# Swap by swap: a minibinder for a sigma factor domain protein

The target is an RNA polymerase sigma factor 70 region 4 type 2 domain-containing protein from Lactobacillaceae.

Target sequence: MVDIDINEEETAAKAREFLEVDLPKLASLADRDVTSLSSPQLSFSCSHGHSKSSDDILIDHWSADVALVAVHAAAHHIPNLNNQRDVFILTYFKGWTEKELSIKLGISRSTITRYKKSALVEFAERLDVQKRKPQHQCDWLESLIVSHN

Starting binder: MTPEEYYRIIKRFERKMPFFAEMYLRRVKYLSADFIRELIRIARERGDPIADKLEEALREREERERRR

The two are predicted to dock like this:
Amino acid sequence: MVDIDINEEETAAKAREFLEVDLPKLASLADRDVTSLSSPQLSFSCSHGHSKSSDDILIDHWSADVALVAVHAAAHHIPNLNNQRDVFILTYFKGWTEKELSIKLGISRSTITRYKKSALVEFAERLDVQKRKPQHQCDWLESLIVSHN
Amino acid sequence: MTPEEYYRIIKRFERKMPFFAEMYLRRVKYLSADFIRELIRIARERGDPIADKLEEALREREERERRR
Repeated sequence: MVDIDINEEETAAKAREFLEVDLPKLASLADRDVTSLSSPQLSFSCSHGHSKSSDDILIDHWSADVALVAVHAAAHHIPNLNNQRDVFILTYFKGWTEKELSIKLGISRSTITRYKKSALVEFAERLDVQKRKPQHQCDWLESLIVSHN
Repeated sequence: MTPEEYYRIIKRFERKMPFFAEMYLRRVKYLSADFIRELIRIARERGDPIADKLEEALREREERERRR
């Protein structure tokens, strides 16, 4: 049986959708700006003690904070050998276009596209690692890895 | 993870973290077609209206397979 062969194309697509659709909503739910994830040090922590009167709304806010911490850690553990981490962070946390990245890094847009795909796969792998760490306690967060059928 | 475990995760999130249930449902299309079919069977067996969203995900998954 072969079951741990990563489908890189599908994994990148799943991760991209999460970052483009879910991440902004997570940030909004936590009352934070996605750009705050750009910095190597996170400008916030899971902070408040919380009310036991709690509702689903309060639970969602806390869960969003926890997820954002794991996302931040995963992104900043992406290897930056070919500027992959920088490409990832500028794209998904700061909203830079491929044209802006191409100009800044002095490389073709096709190379940027390739680096983004590589970085997305790496992000998905790092997220699986980060979400299982005891201090994050967010292993309930869906894995972004897609295996070949 | 089995389809039953995946279904239970969705239902647990619906009660406590509804945004996360939506997030899970949005990603069902990345599961194998057989896995999605089993999720549909489970949801229908329990009269769960998410079966309609699961069928949509299956259609989307099958469309992607045809383009391979």

All structures and binding outcomes here are computed, not measured.

## 1. What do the binder swaps M23→Q, R27→A and K29→E do?

Prediction: The candidate binds much more weakly than the starting design, our initial running best.

Originally, binder M23 rests against target F18 and D22, while binder R27 and K29 form salt bridges with target D22 and E17, respectively. The candidate has no reliable pose. Losing positive charge beside these acids probably hurts, though no swap is isolated.

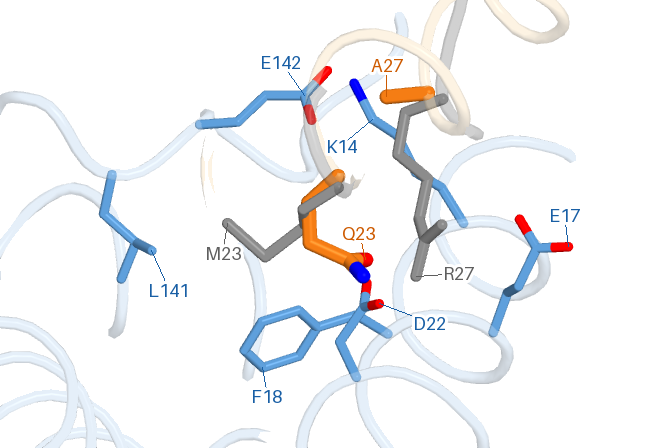
R27→A and M23→Q overlaid on the earlier pose near target F18, D22 and E142, with old side chains gray, new ones orange and target residues blue. These views use one predicted model apiece and draw its polar contacts as dashes; the text counts only contacts that most of the models share.

## 2. How does P18→F fare?

Prediction: The modelled interaction gets far weaker.

Binder P18 only grazes target D60, so lost contacts explain little, and the model cannot place the candidate confidently. Proline may help shape the start of the binder's second helix.

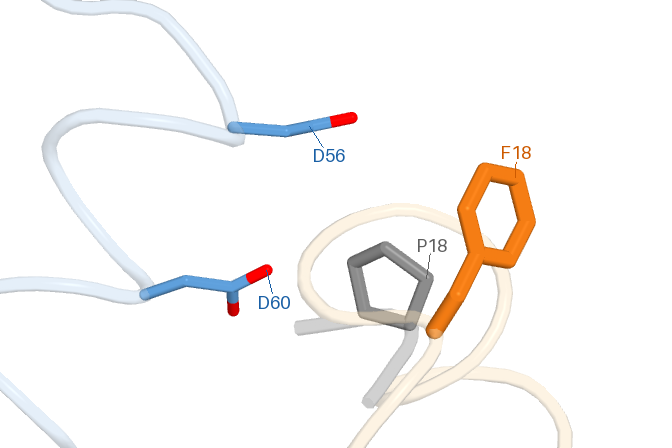
P18→F overlaid on the earlier pose, beside target D56 and D60.

## 3. What does F19→Y change?

Prediction: This swap is expected to reduce affinity.

Binder F19 lies against target D22, K25, L26 and L29. Tyrosine adds a hydrogen bond to D22 but leaves the leucines, suggesting that nonpolar contact is worth more here.

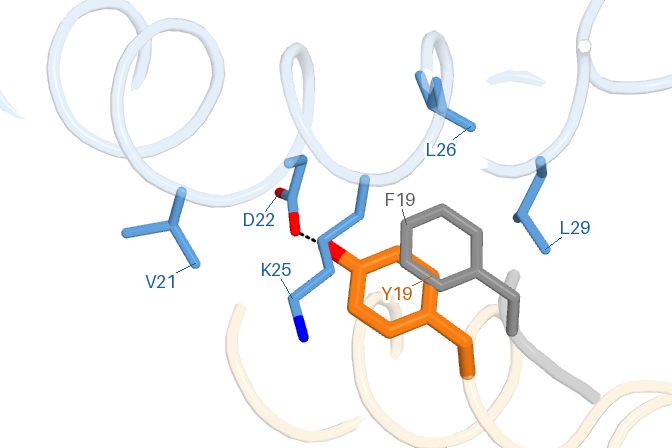
F19→Y among target D22, K25, L26 and L29.

## 4. What happens with F20→M?

Prediction: The candidate is less likely to bind, by the model.

Binder F20 nestles against target L26, S63 and W140. With methionine the pose is uncertain, perhaps because a flexible chain cannot replace the ring's broad face.

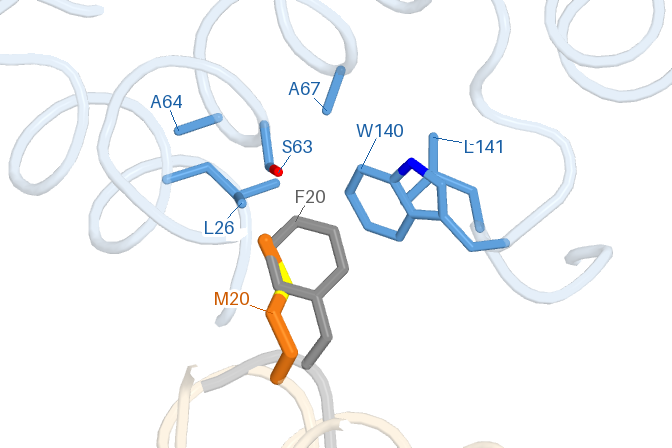
F20→M near target L26, S63 and W140.

## 5. And with F20→T?

Prediction: Threonine also weakens modelled binding.

Again no dependable pose emerges. Both replacements fit the idea that the patch around target L26 and W140 prefers a large aromatic side chain.

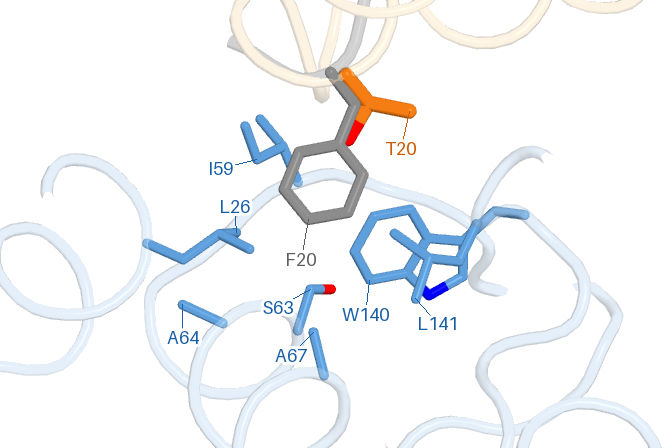
F20→T near target L26, S63 and W140.

## 6. How do F19→R, R27→D and R61→L combine?

Prediction: They are expected to reduce affinity sharply.

The swaps put a charge where binder F19 met target leucines, and an acid where binder R27 paired with target D22. Binder R61 only brushed target N149. Without a trustworthy pose, the first two swaps remain only suspects.

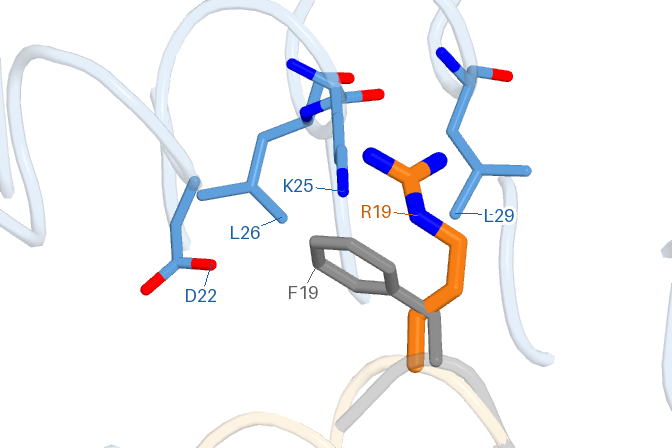
F19→R overlaid on the earlier pose, by target K25, L26 and L29.

## 7. What about K16→Y, M23→K and R26→F?

Prediction: Binding becomes far less likely, by the model.

Binder K16 had little contact to lose, but M23 touched target F18, and binder R26 formed a salt bridge with target D22. Disturbing either could matter, though the candidate's placement is too uncertain to say.

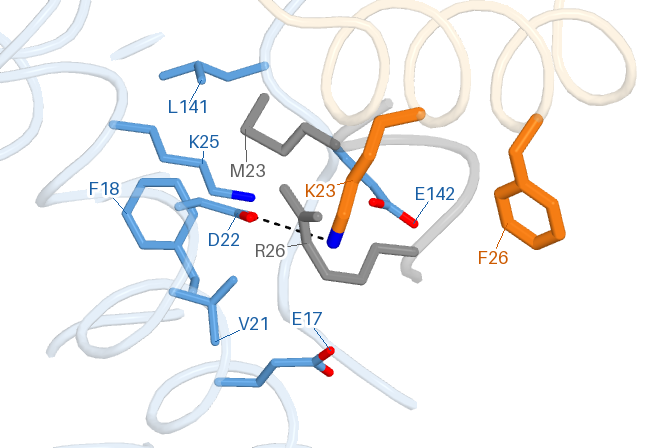
M23→K and R26→F near target F18, V21 and D22.

## 8. What comes of F13→L, L31→R and S32→H?

Prediction: The candidate is predicted to bind much more tightly, and all three swaps enter the running best.

Binder loop positions 31 and 32 previously made no lasting contact. Now R31 forms a salt bridge with target E142, while H32 hydrogen-bonds to the target's H148 backbone and leans on its N149. Binder L13 gives up the old contact with target W140.

Elsewhere, binder M17 gains target S63 and W140, binder F20 gains target A67, and binder R26 leaves target V21. The newly engaged loop plausibly helps, but no single swap can take the credit.

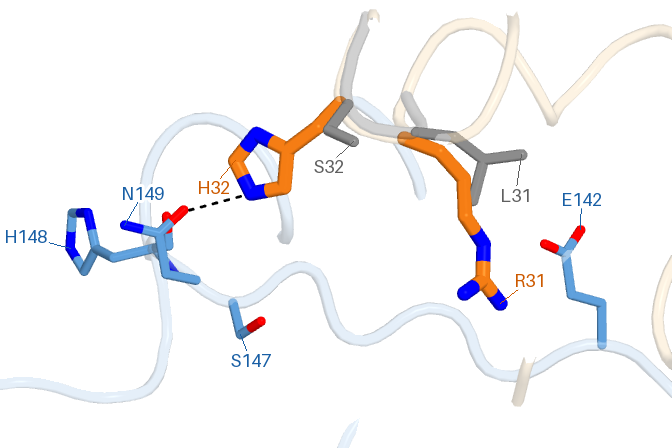
L31→R and S32→H beside target E142, H148 and N149.

## 9. What does R61→F do?

Prediction: The modelled interaction gets weaker.

In the running best, binder R61 pairs with target E10, whereas phenylalanine finds no steady partner. Binder Y30 gains target V146, but it and binder H32 lose hydrogen bonds to the target backbone. The salt bridge may help position the binder.

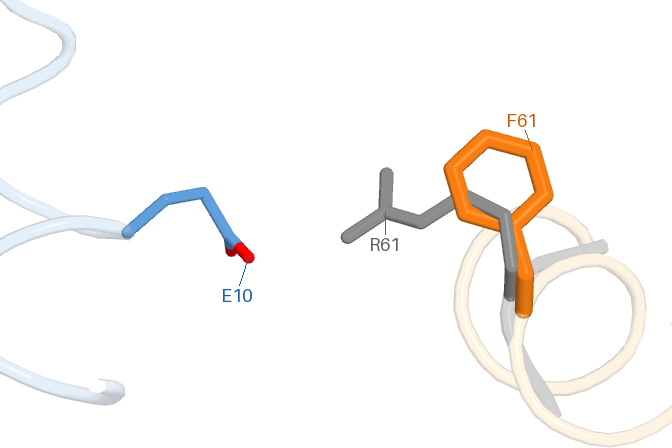
R61→F with target E10.

## 10. How does R27→E play out?

Prediction: This swap is predicted to weaken binding greatly.

Binder R27 now forms salt bridges with target E17 and D22. Glutamate loses them, touches target K14 and sits near target D22 and E142, probably turning attraction into repulsion.

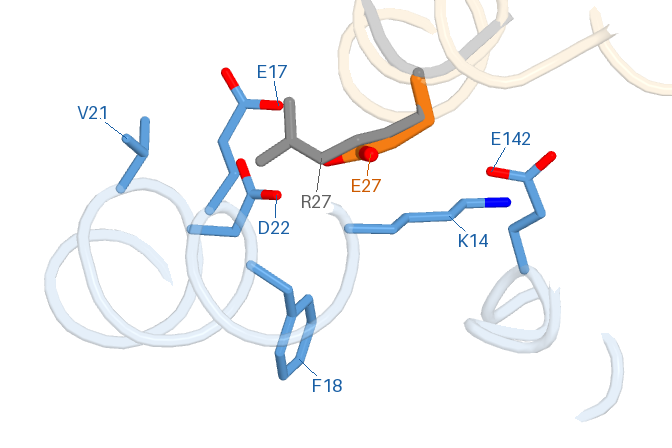
R27→E among target K14, E17, D22 and E142.

## 11. What follows from Y24→M?

Prediction: Expected affinity drops.

Binder Y24 hydrogen-bonds to the target backbone at W140 and E142. Methionine still rests on E142 but cannot donate those bonds. New contacts from binder K16 and P18 to target I59 and D60 apparently do not compensate.

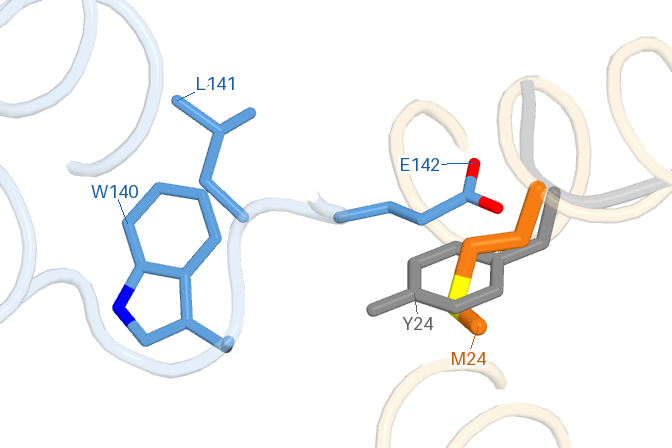
Y24→M beside target W140, L141 and E142.

## 12. What about M17→K, Y24→V and R64→E?

Prediction: The model makes this candidate far less likely to bind.

Its pose is unresolved. The swaps add charge where binder M17 met target S63 and W140, remove binder Y24's hydroxyl, and reverse the charge pairing binder R64 with target E10. Any of these could contribute.

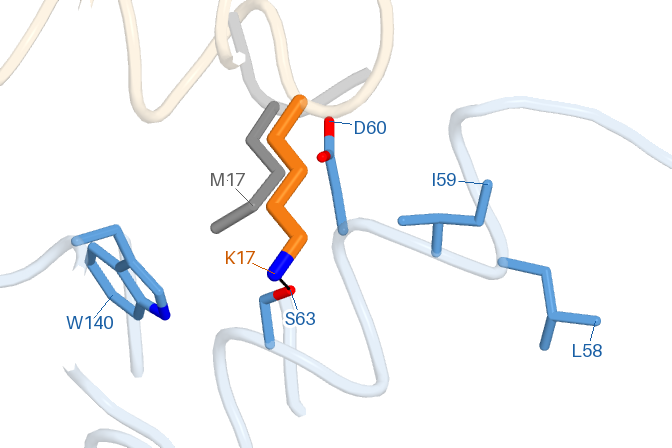
M17→K near target I59, S63 and W140.

## 13. How do K16→Y, Y24→K and R61→K fare?

Prediction: Together they weaken computed binding.

Binder K24 keeps the hydrogen bond to target W140 and adds a salt bridge with target E142. However, binder position 16 leaves target L58, and position 61 loses target E10. Binder Y30 and H32 lose their bonds to the target backbone, as with R61→F, suggesting without proving that arginine matters at 61.

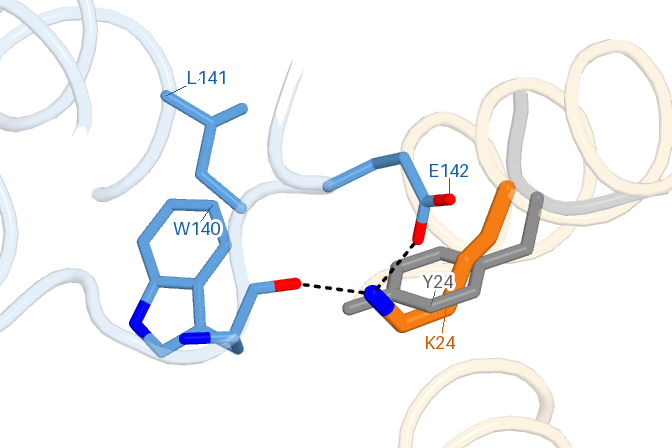
Y24→K beside target W140, L141 and E142.

## 14. What does Y30→E change?

Prediction: A large loss of affinity is expected.

Binder Y30 covers target A13 and K14, hydrogen-bonding to the A13 backbone and to target E17. Glutamate yields no reliable pose, perhaps because it removes the ring and brings negative charge near E17.

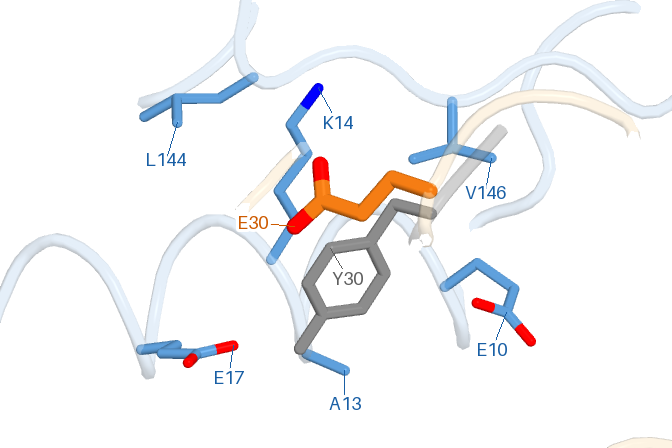
Y30→E overlaid on the earlier pose, by target A13, K14 and E17.

## 15. What happens with M23→F?

Prediction: The modelled interaction gets much weaker.

Phenylalanine keeps methionine's contact with target D22 but trades target F18 for L26, while binder F20 loses target A67 and L141. The rigid ring may crowd its neighbor out of place.

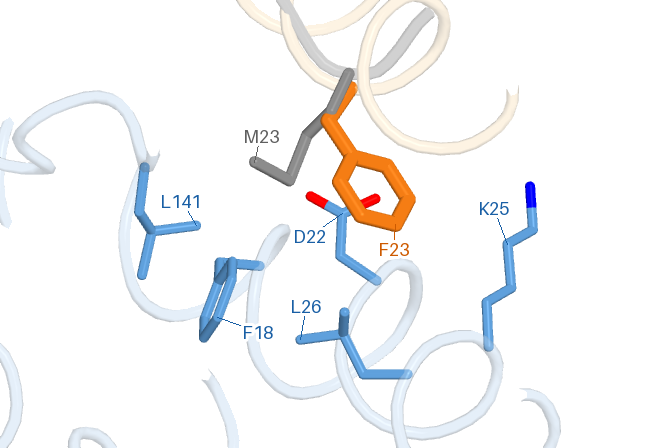
M23→F among target F18, D22 and L26.

## 16. How do F19→W, M23→L and Y24→V combine?

Prediction: The candidate is predicted to bind far more weakly.

The swaps reshape side chains facing target L26, L29 and F18, and remove the hydroxyl from binder position 24. No convincing pose results. Hydrophobicity alone seems insufficient, though the effects cannot be separated.

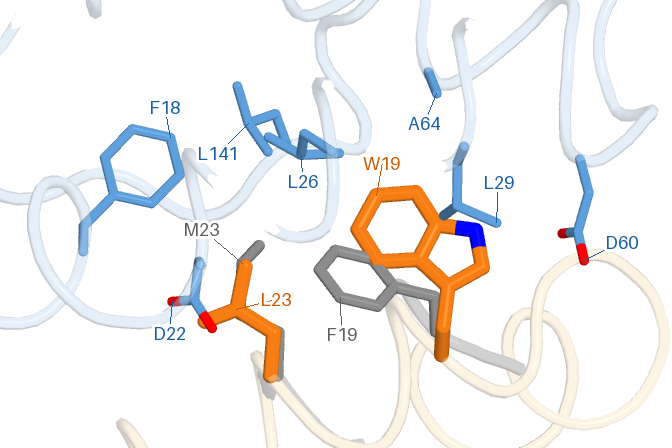
F19→W and M23→L overlaid on the earlier pose, near target F18, L26 and L29.

## 17. What does Y24→W do?

Prediction: This swap is expected to enhance affinity, and it joins the running best.

Tryptophan still rests on target E142 and bonds to the target's W140 backbone, though no longer to E142's. Binder L13 gains target W140, while binder F20 loses target L141 and binder H32 loses its bond to target H148.

This mixed ledger does not fully explain the gain. Given the methionine, valine and lysine candidates, the site may favor a broad ring that also donates a hydrogen bond.

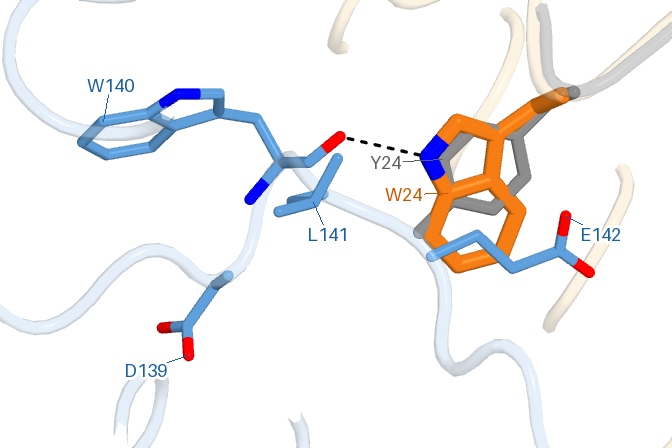
Y24→W beside target W140, L141 and E142.

## 18. What comes of K16→R, P18→V and Y30→A?

Prediction: Modelled binding weakens greatly.

Binder K16 and P18 touched target I59 and D60, and binder Y30 covered target A13 and K14. The candidate cannot be placed reliably. Losing the ring echoes Y30→E, but the other swaps may share the blame.

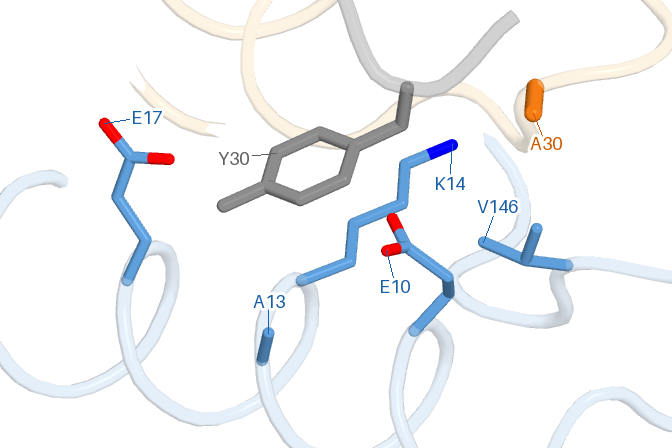
Y30→A overlaid on the earlier pose, by target A13, K14 and E17.

## What this target wants

The overall best carries F13→L, Y24→W, L31→R and S32→H, and is predicted to bind much more tightly than the start, with a confidently modelled interface.

Final binder: MTPEEYYRIIKRLERKMPFFAEMWLRRVKYRHADFIRELIRIARERGDPIADKLEEALREREERERRR

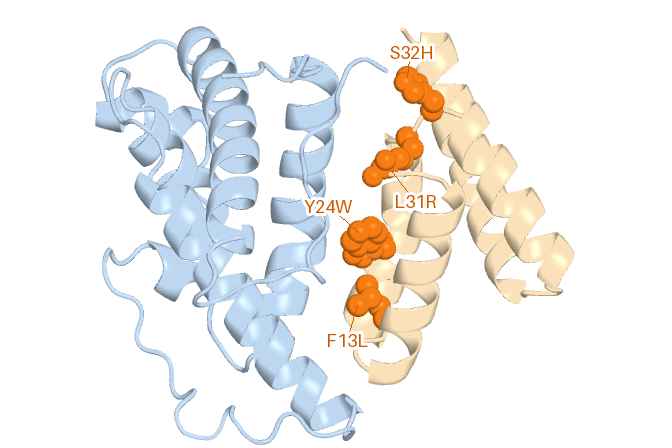
The final complex, with the target pale blue, the binder pale orange and side chains changed from the start as orange spheres.

The predictions favor a closely fitted nonpolar center on the binder's second helix: phenylalanine at 19 against target L26 and L29, phenylalanine at 20 against target L26 and W140, and flexible methionine at 23 against target F18. Nearby they favor aromatic hydrogen-bond donors, with binder W24 at the target's W140 backbone and binder Y30 at target A13 and E17.

Around that center, they favor positive charge. Binder R26, R27 and K29 serve the target's E17 and D22 patch, binder R31 meets target E142, and binder R61 and R64 meet target E10. Binder H32 extends the interface to target N149.

The predictions argue against acids at binder positions 27 and 30, phenylalanine at 18, 23 or 61, tyrosine at 19, and giving up the ring at 20 or 24.